Substitutions in a minibinder against a CZB domain

The binder covers a long helical stretch of a CZB domain-containing protein from Sulfurimonadaceae, a surface where valines and leucines lie among polar and charged side chains. The binder itself has 80 residues and three helices. All structures and binding outcomes here come from computation, not experiment.

Target sequence: MIEFENRMQKLQMNSSKIQEETTDVTYSTFAVLSKLDHLIFKANGYKTVFSEEVKGHFPNDNECRLGKWYFEGLGKEKFGTCASFSKMQTPHKEVHENIKKAVECVENGTCAQDAQNIMTYFNNAEKASSEVISILSKLIEEEKGTRHKK

Starting binder: SIIEKSRAILRQMEQALDDLGRPPINVEVLQRVYDRIVAAIDEHERRGGGDPEALFRLLQRILAILVEGRDEAREILRRQ

Predicted structure:
């Protein structure tokens, strides 16, 4: 017990910079996973429209991994005071809404007739997805700044 | 340092993910990649991860999963 506490004290004294860097890497890993989540969501949208058959699931923005993190999880706790935090909700919602609009053509039987609008929806989702990723990067830098003020 | 190595792995992960996202997209491969990554994260958390060495090992596993998925998607496309 005492030997363990001595080891932990040495690690803490040498590792406060390492702890900060480890935290940064962890947040960057979540950003990569969020990008993967939205890539799968978009790919399912394309597959659904091109096959004219529902492929995958199209939840609302509050039901995906990033949405749960934002509304219910550690996102609000860790990043809620960051200037960019409130800015993420709108583009994140736009990703989900535009893909859901695009895939409605399958139920309506209108994918050929609505092809131009569907491509606009996919383009809007791509732009919104890029903004979400950019905001995640800004949040990481902003949280790092507030950590140093302690 | 192990943190510098971890940052290098993150850059490689971003490149592999960009490769996986390049059309034509194989959604079945992407879903398997996603499921494997979630499992790796769950295992990391069960082991009480959070130290730099555990995080580095997790990142190495995630990169391997992404690269394997990219290579699988390329092989499937080549055969078509």
């Amino acid at each position: 017990m005492i030997e363990f506490e001595n080891r932990m004290q040495k690690l803490q004294m040498n590792s406060s910079k390492i702890q900060e860097e480890t935290t940064d890497v962890t947040y960057s890993t979540f950003a990569v996973l969020s990008k993967l989540d939205h890539l799968i969501f978009k790919a399912n949208g394309y597959k659904t429209v091109f096959s004219e058959e529902v492929k995958g699931h199209f939840p609302n923005d509050n039901e995906c991994r990033l949405g749960k993190w934002y509304f219910e999880g550690l996102g609000k706790e860790k990043f809620g005071t960051c200037a960019s935090f409130s800015k993420m909700q709108t583009p994140h919602k736009e990703v989900h809404e535009n893909i859901k609009k695009a895939v409605e053509c399958v139920e309506n039987g209108t994918c050929a007739q609505d092809a131009q609008n569907i491509m606009t929806y996919f383009n809007n989702a791509e732009k919104a997805s890029s903004e979400v990723i950019s905001i995640l990067s800004k949040l990481i830098e902003e949280e790092k700044g507030t950590r140093h003020k302690k | 340092s192990i943190i510098e190595k971890s940052r290098a792995i993150l850059r490689q992960m971003e490149q592999a993910l960009d490769d996986l996202g390049r059309p034509p997209i194989n959604v079945e491969v992407l879903q398997r990649v996603y499921d494997r990554i979630v499992a790796a994260i769950d295992e990391h958390e069960r082991r009480g991860g959070g130290d730099p060495e555990a995080l580095f090992r997790l990142l190495q596993r995630i990169l391997a999963i992404l690269v394997e998925g990219r290579d699988e998607a390329r092989e499937i496309l080549r055969r078509q």

Each design is made from the best one so far, called the template, and compared with it. Substitutions are always in the binder.

What do I25W in a loop and Y34H in helix 2 do together?

Result: The design ranks higher and becomes the template. Ile25 only grazes target Leu39 and Ala43, whereas the broad Trp25 ring rests on both and reaches Lys42 and Tyr46. His34 keeps the tyrosine's hydrogen bonds to target Asp37 and Arg65 and its contact with Ile40. This comparison cannot divide the credit.

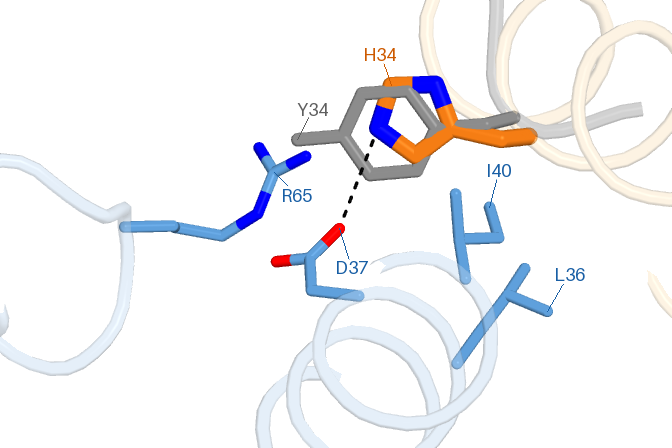
Y34H, with the old side chain gray, the new one orange and target Leu36, Asp37, Ile40 and Arg65 blue. Only one of the repeated predictions is pictured each time, with dashes for its possible hydrogen bonds; the discussion ignores those that don't recur across predictions.

How does L59W fare in helix 3?

Result: Predicted binding is about the same, and the template stays. Leu59 lies against target Val25 and Thr29, and tryptophan against Val25 and Ser28, while binder Leu10 loses Val25. The larger ring seems merely to redistribute the packing.

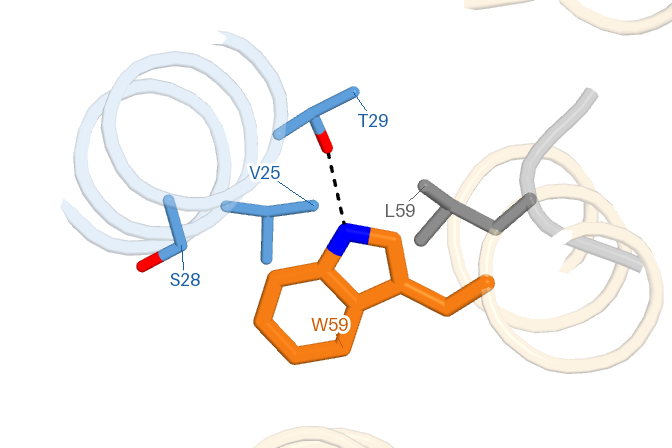
L59W beside target Val25, Ser28 and Thr29.

What follows from I37V in helix 2?

Result: It is predicted to improve binding and is carried forward. Ile37 only brushes target Leu33 and Leu36, but Val37 settles against Leu36, as does binder Val33. A shorter side chain may let the helices fit together more closely.

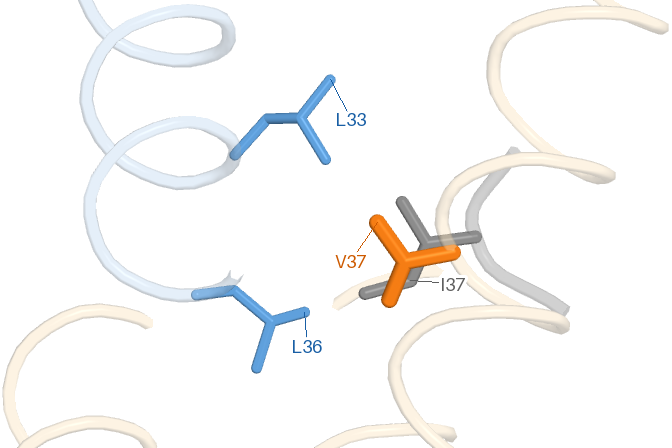
I37V with target Leu33 and Leu36.

What happens when W25I returns the loop to isoleucine?

Result: The design ranks lower, so Trp25 stays. Packing across target Leu39, Lys42, Ala43 and Tyr46 shrinks to a faint contact with Leu39. Gains elsewhere, including a salt bridge from binder Glu28 to target Lys47, do not compensate. This single substitution isolates the value of tryptophan, which probably lies in the area it covers.

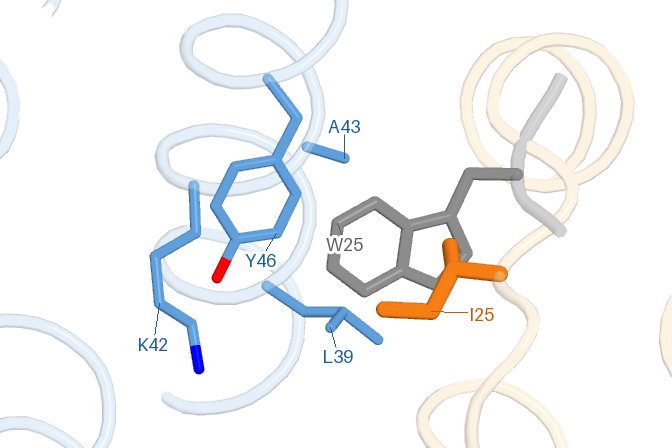
W25I with target Leu39, Lys42, Ala43 and Tyr46.

How do R7V and L17F act together in helix 1?

Result: They bring a large predicted loss. Arg7 packs and forms a salt bridge with target Glu21, though it also sits near the positive Lys144, while Val7 has no stable partner. Phe17 keeps target Lys35 and Leu36 but trades Val32 for Leu39, and binder Leu59 loses target Thr29. Either substitution could be responsible.

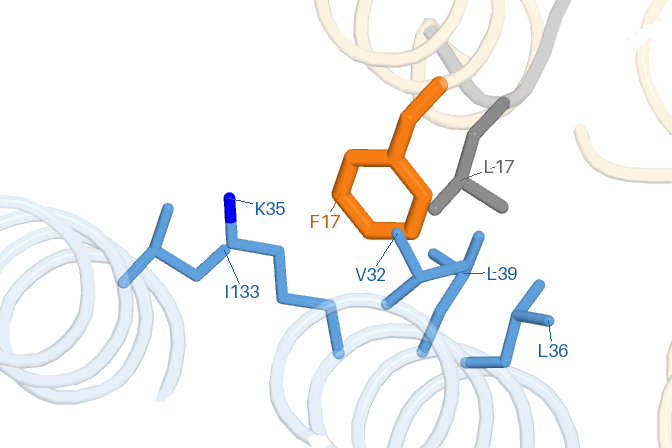
L17F among target Val32, Lys35, Leu36, Leu39 and Ile133.

What about R7E in helix 1 with W25I in the loop?

Result: This design ranks far lower. It cannot be placed reliably on the target, so its contacts are unknown. Removing tryptophan is already unfavorable alone, and Glu7 may add repulsion from target Glu21.

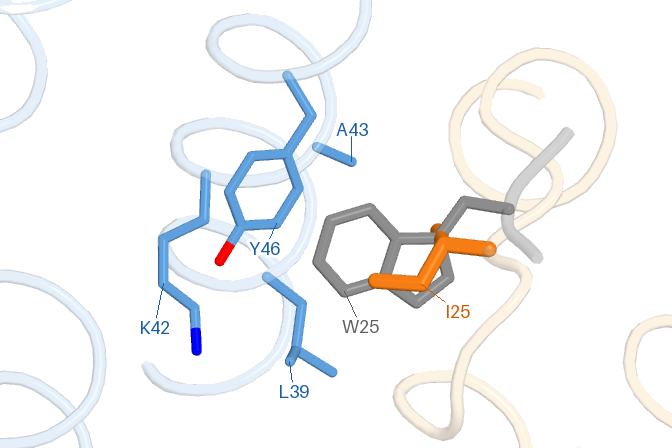
W25I near target Leu39, Lys42, Ala43 and Tyr46.

What does L17M do in helix 1?

Result: It is predicted to impair binding. Both side chains meet target Val32, Lys35 and Leu36, so the contacts do not explain the difference. Flexible methionine may cost more to hold still than branched leucine.

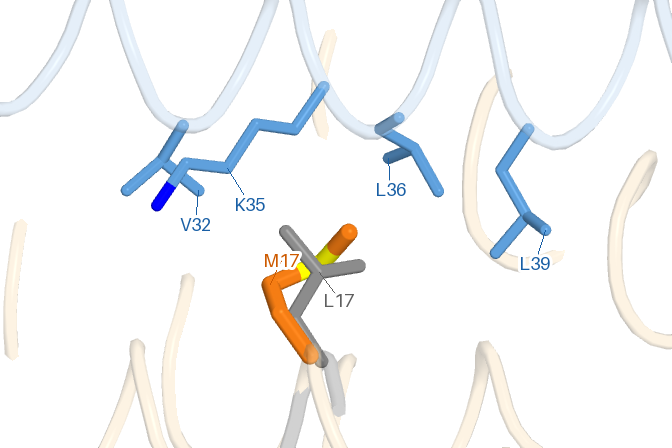
L17M with target Val32, Lys35, Leu36 and Leu39.

How does I3E in helix 1 combine with W25F in the loop?

Result: The pair is predicted to diminish binding greatly. Ile3 rests against target Glu21, whereas Glu3 brings a like charge close to it. Phe25 retains target Ala43 and Tyr46 but loses Leu39 and Lys42, and binder Leu10, Leu17 and His34 also lose packing. Repulsion and the smaller ring may both contribute.

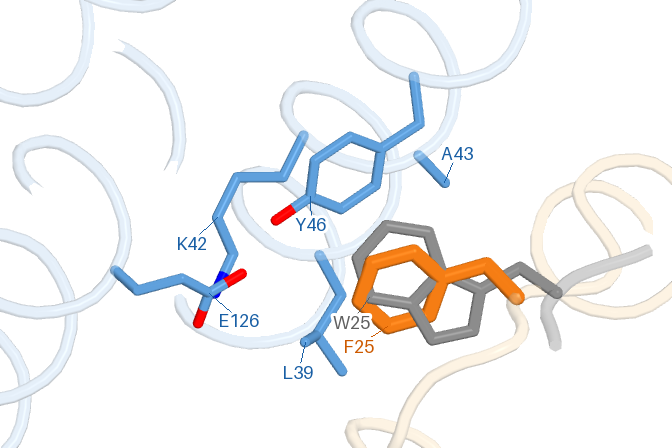
W25F with target Leu39, Lys42, Ala43, Tyr46 and Glu126.

What is the effect of I41Y in helix 2?

Result: A large predicted gain makes this the template. Tyr41 keeps the isoleucine's contact with target Leu33 and extends to Thr29. Along the same helix, binder Gln31 now meets target Ile40, while binder Val38 packs against target Arg65 and binder Asp42 forms a salt bridge with it. The ring may help seat the whole helix.

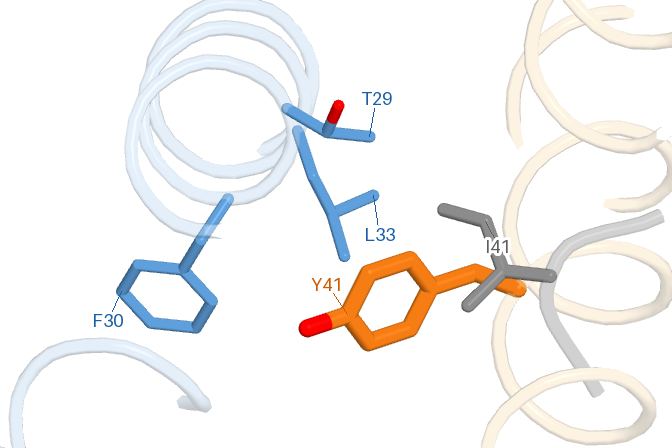
I41Y beside target Thr29, Phe30 and Leu33.

How does L17V fare in helix 1?

Result: The ranking hardly moves, and Leu17 stays. Valine keeps target Lys35 but gives up Val32 and Leu36, and binder Val33 also loses target Leu36. The contacts do not show why this thinner packing is tolerated.

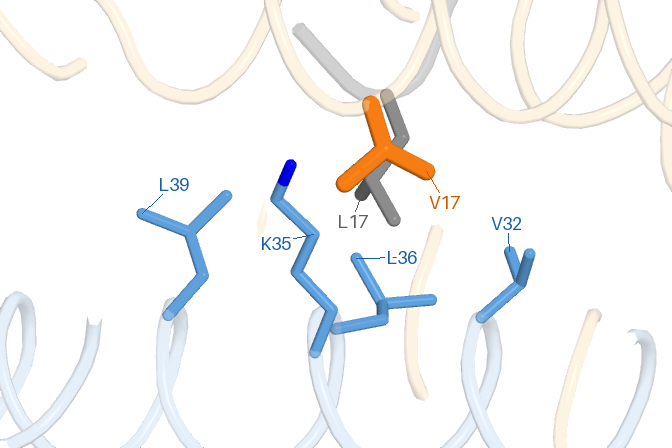
L17V with target Val32, Lys35, Leu36 and Leu39.

What comes of pairing L10F and E14D in helix 1?

Result: The design ranks lower. Phe10 adds target Thr29 and Val32 to the leucine's Val25 and Ser28, while position 14 shifts a marginal contact from target Val32 to Lys35. Other packing rearranges, with some gains but with binder Ile3, Leu30 and Val38 losing partners. The ring may disturb the fit, though its effect is not isolated.

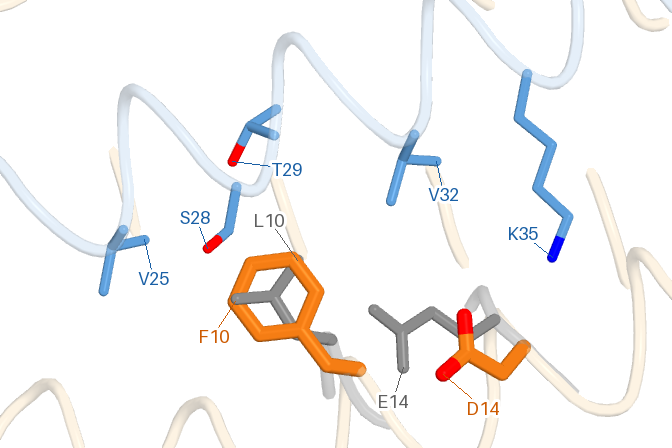
L10F and E14D with target Val25, Ser28, Thr29, Val32 and Lys35.

What does L10Y do alone in helix 1?

Result: The predicted loss is large. Tyrosine keeps target Ser28 but exchanges Val25 for Val32. Binder Asp18 loses its salt bridge to target Lys35, and binder Val38 leaves target Arg65. A bulky residue here appears to displace contacts well beyond its own.

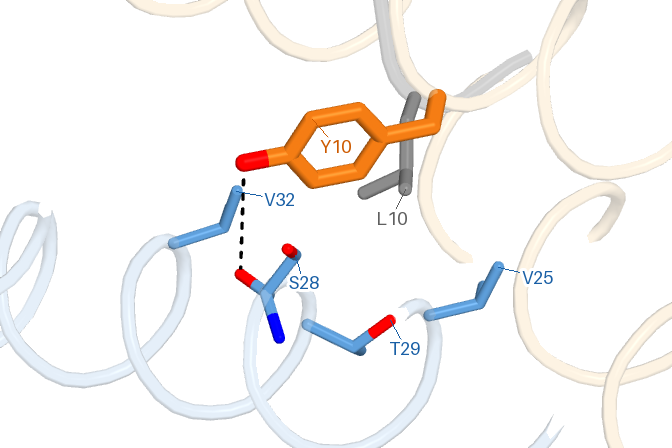
L10Y with target Val25, Ser28, Thr29 and Val32.

What about L10R in helix 1 with V33W in helix 2?

Result: They are predicted to impair binding severely. Arg10 retains target Val25 and Ser28 and adds a salt bridge to Glu21, but Trp33 loses the valine's contact with target Leu36 and finds no lasting replacement. Binder Asp18 and Val38 again lose their partners. Either larger side chain could be upsetting the fit.

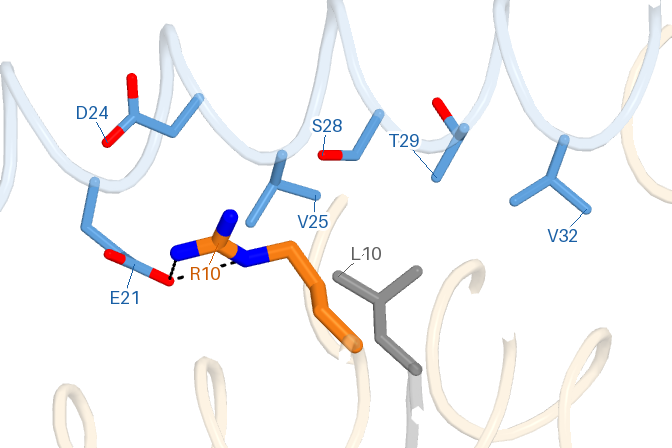
L10R with target Glu21, Asp24, Val25, Ser28, Thr29 and Val32.

How do V33L and D42Q fare together in helix 2?

Result: Predicted binding is essentially unchanged, and neither is kept. Leu33 meets target Leu36 as valine does, while Gln42 gives up the salt bridge to target Arg65. That bridge seems dispensable, unless the leucine offsets its loss.

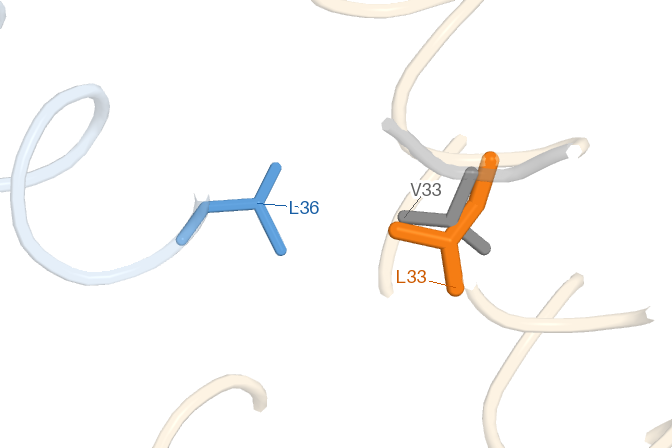
V33L beside target Leu36.

What follows from E14L in helix 1?

Result: The design ranks about level with the template, which stays. Leucine sits firmly against target Val32 where glutamate only skims it, but the added contact brings no clear predicted benefit.

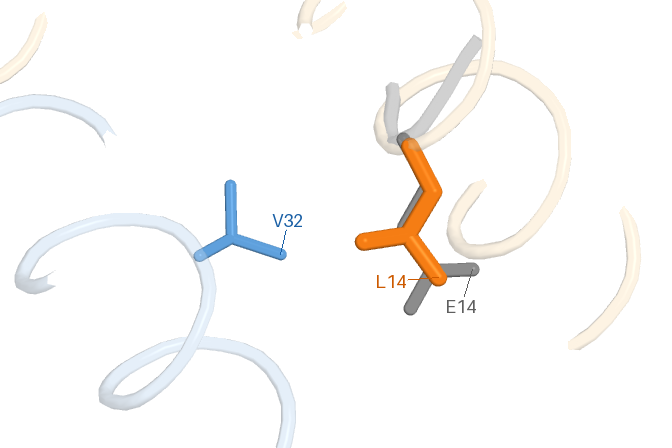
E14L beside target Val32.

What is the effect of R7Q in helix 1?

Result: There is little predicted change, and Arg7 stays. In this template arginine lies against target Val25 without its earlier salt bridge, and glutamine makes only glancing contact with target Glu21 and Val25. A positive charge here appears unnecessary in this setting.

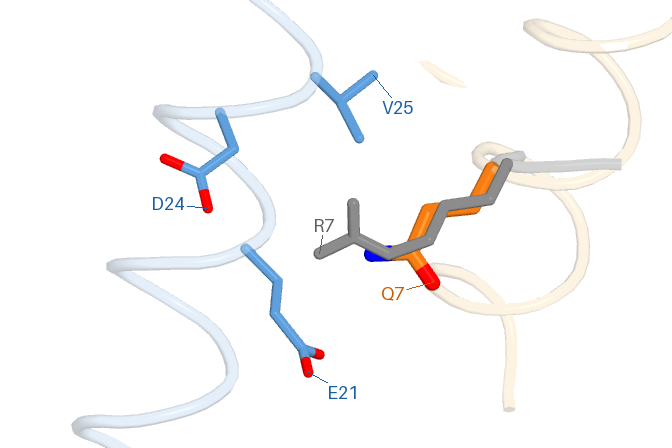
R7Q with target Glu21, Asp24 and Val25.

The best design overall carries I25W, Y34H, I37V and I41Y. It ranks far higher than the start, and its interface is predicted with confidence.

Final binder: SIIEKSRAILRQMEQALDDLGRPPWNVEVLQRVHDRVVAAYDEHERRGGGDPEALFRLLQRILAILVEGRDEAREILRRQ

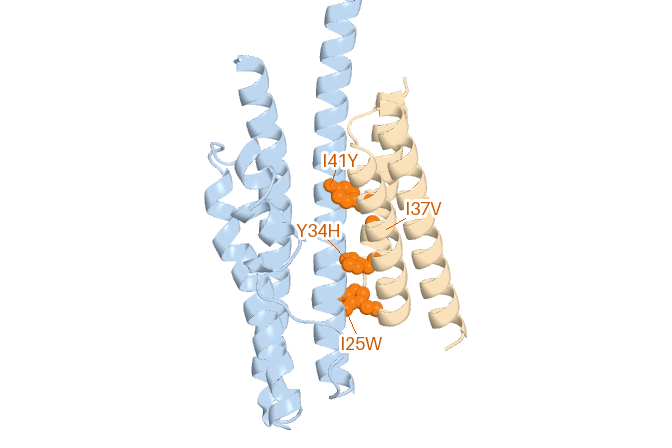
The final complex, with the target pale blue, the binder pale orange and the side chains that differ from the start as orange spheres.

What does this target want from a binder?

The predictions favor aromatic rings at two binder positions: Trp25 over target Leu39, Lys42, Ala43 and Tyr46, and Tyr41 against target Thr29 and Leu33. Between them they favor modest aliphatic side chains, with Val37 on target Leu36, Leu10 on target Val25 and Ser28, and Leu17 on target Val32, Lys35 and Leu36. Binder His34 and Asp18 supply polar partners for target Asp37 and Lys35, although neither is tested alone. Gln7, Leu14, Val17 and Trp59 are each tolerated without predicted gain.

The predictions argue against isoleucine at binder position 25, tyrosine at 10 and methionine at 17. Paired substitutions also cast doubt on acidic residues near target Glu21, a smaller ring at 25, other bulky residues at 10, and aromatic rings at 17 or 33. Extra bulk seems to help only where the rest of the interface stays seated.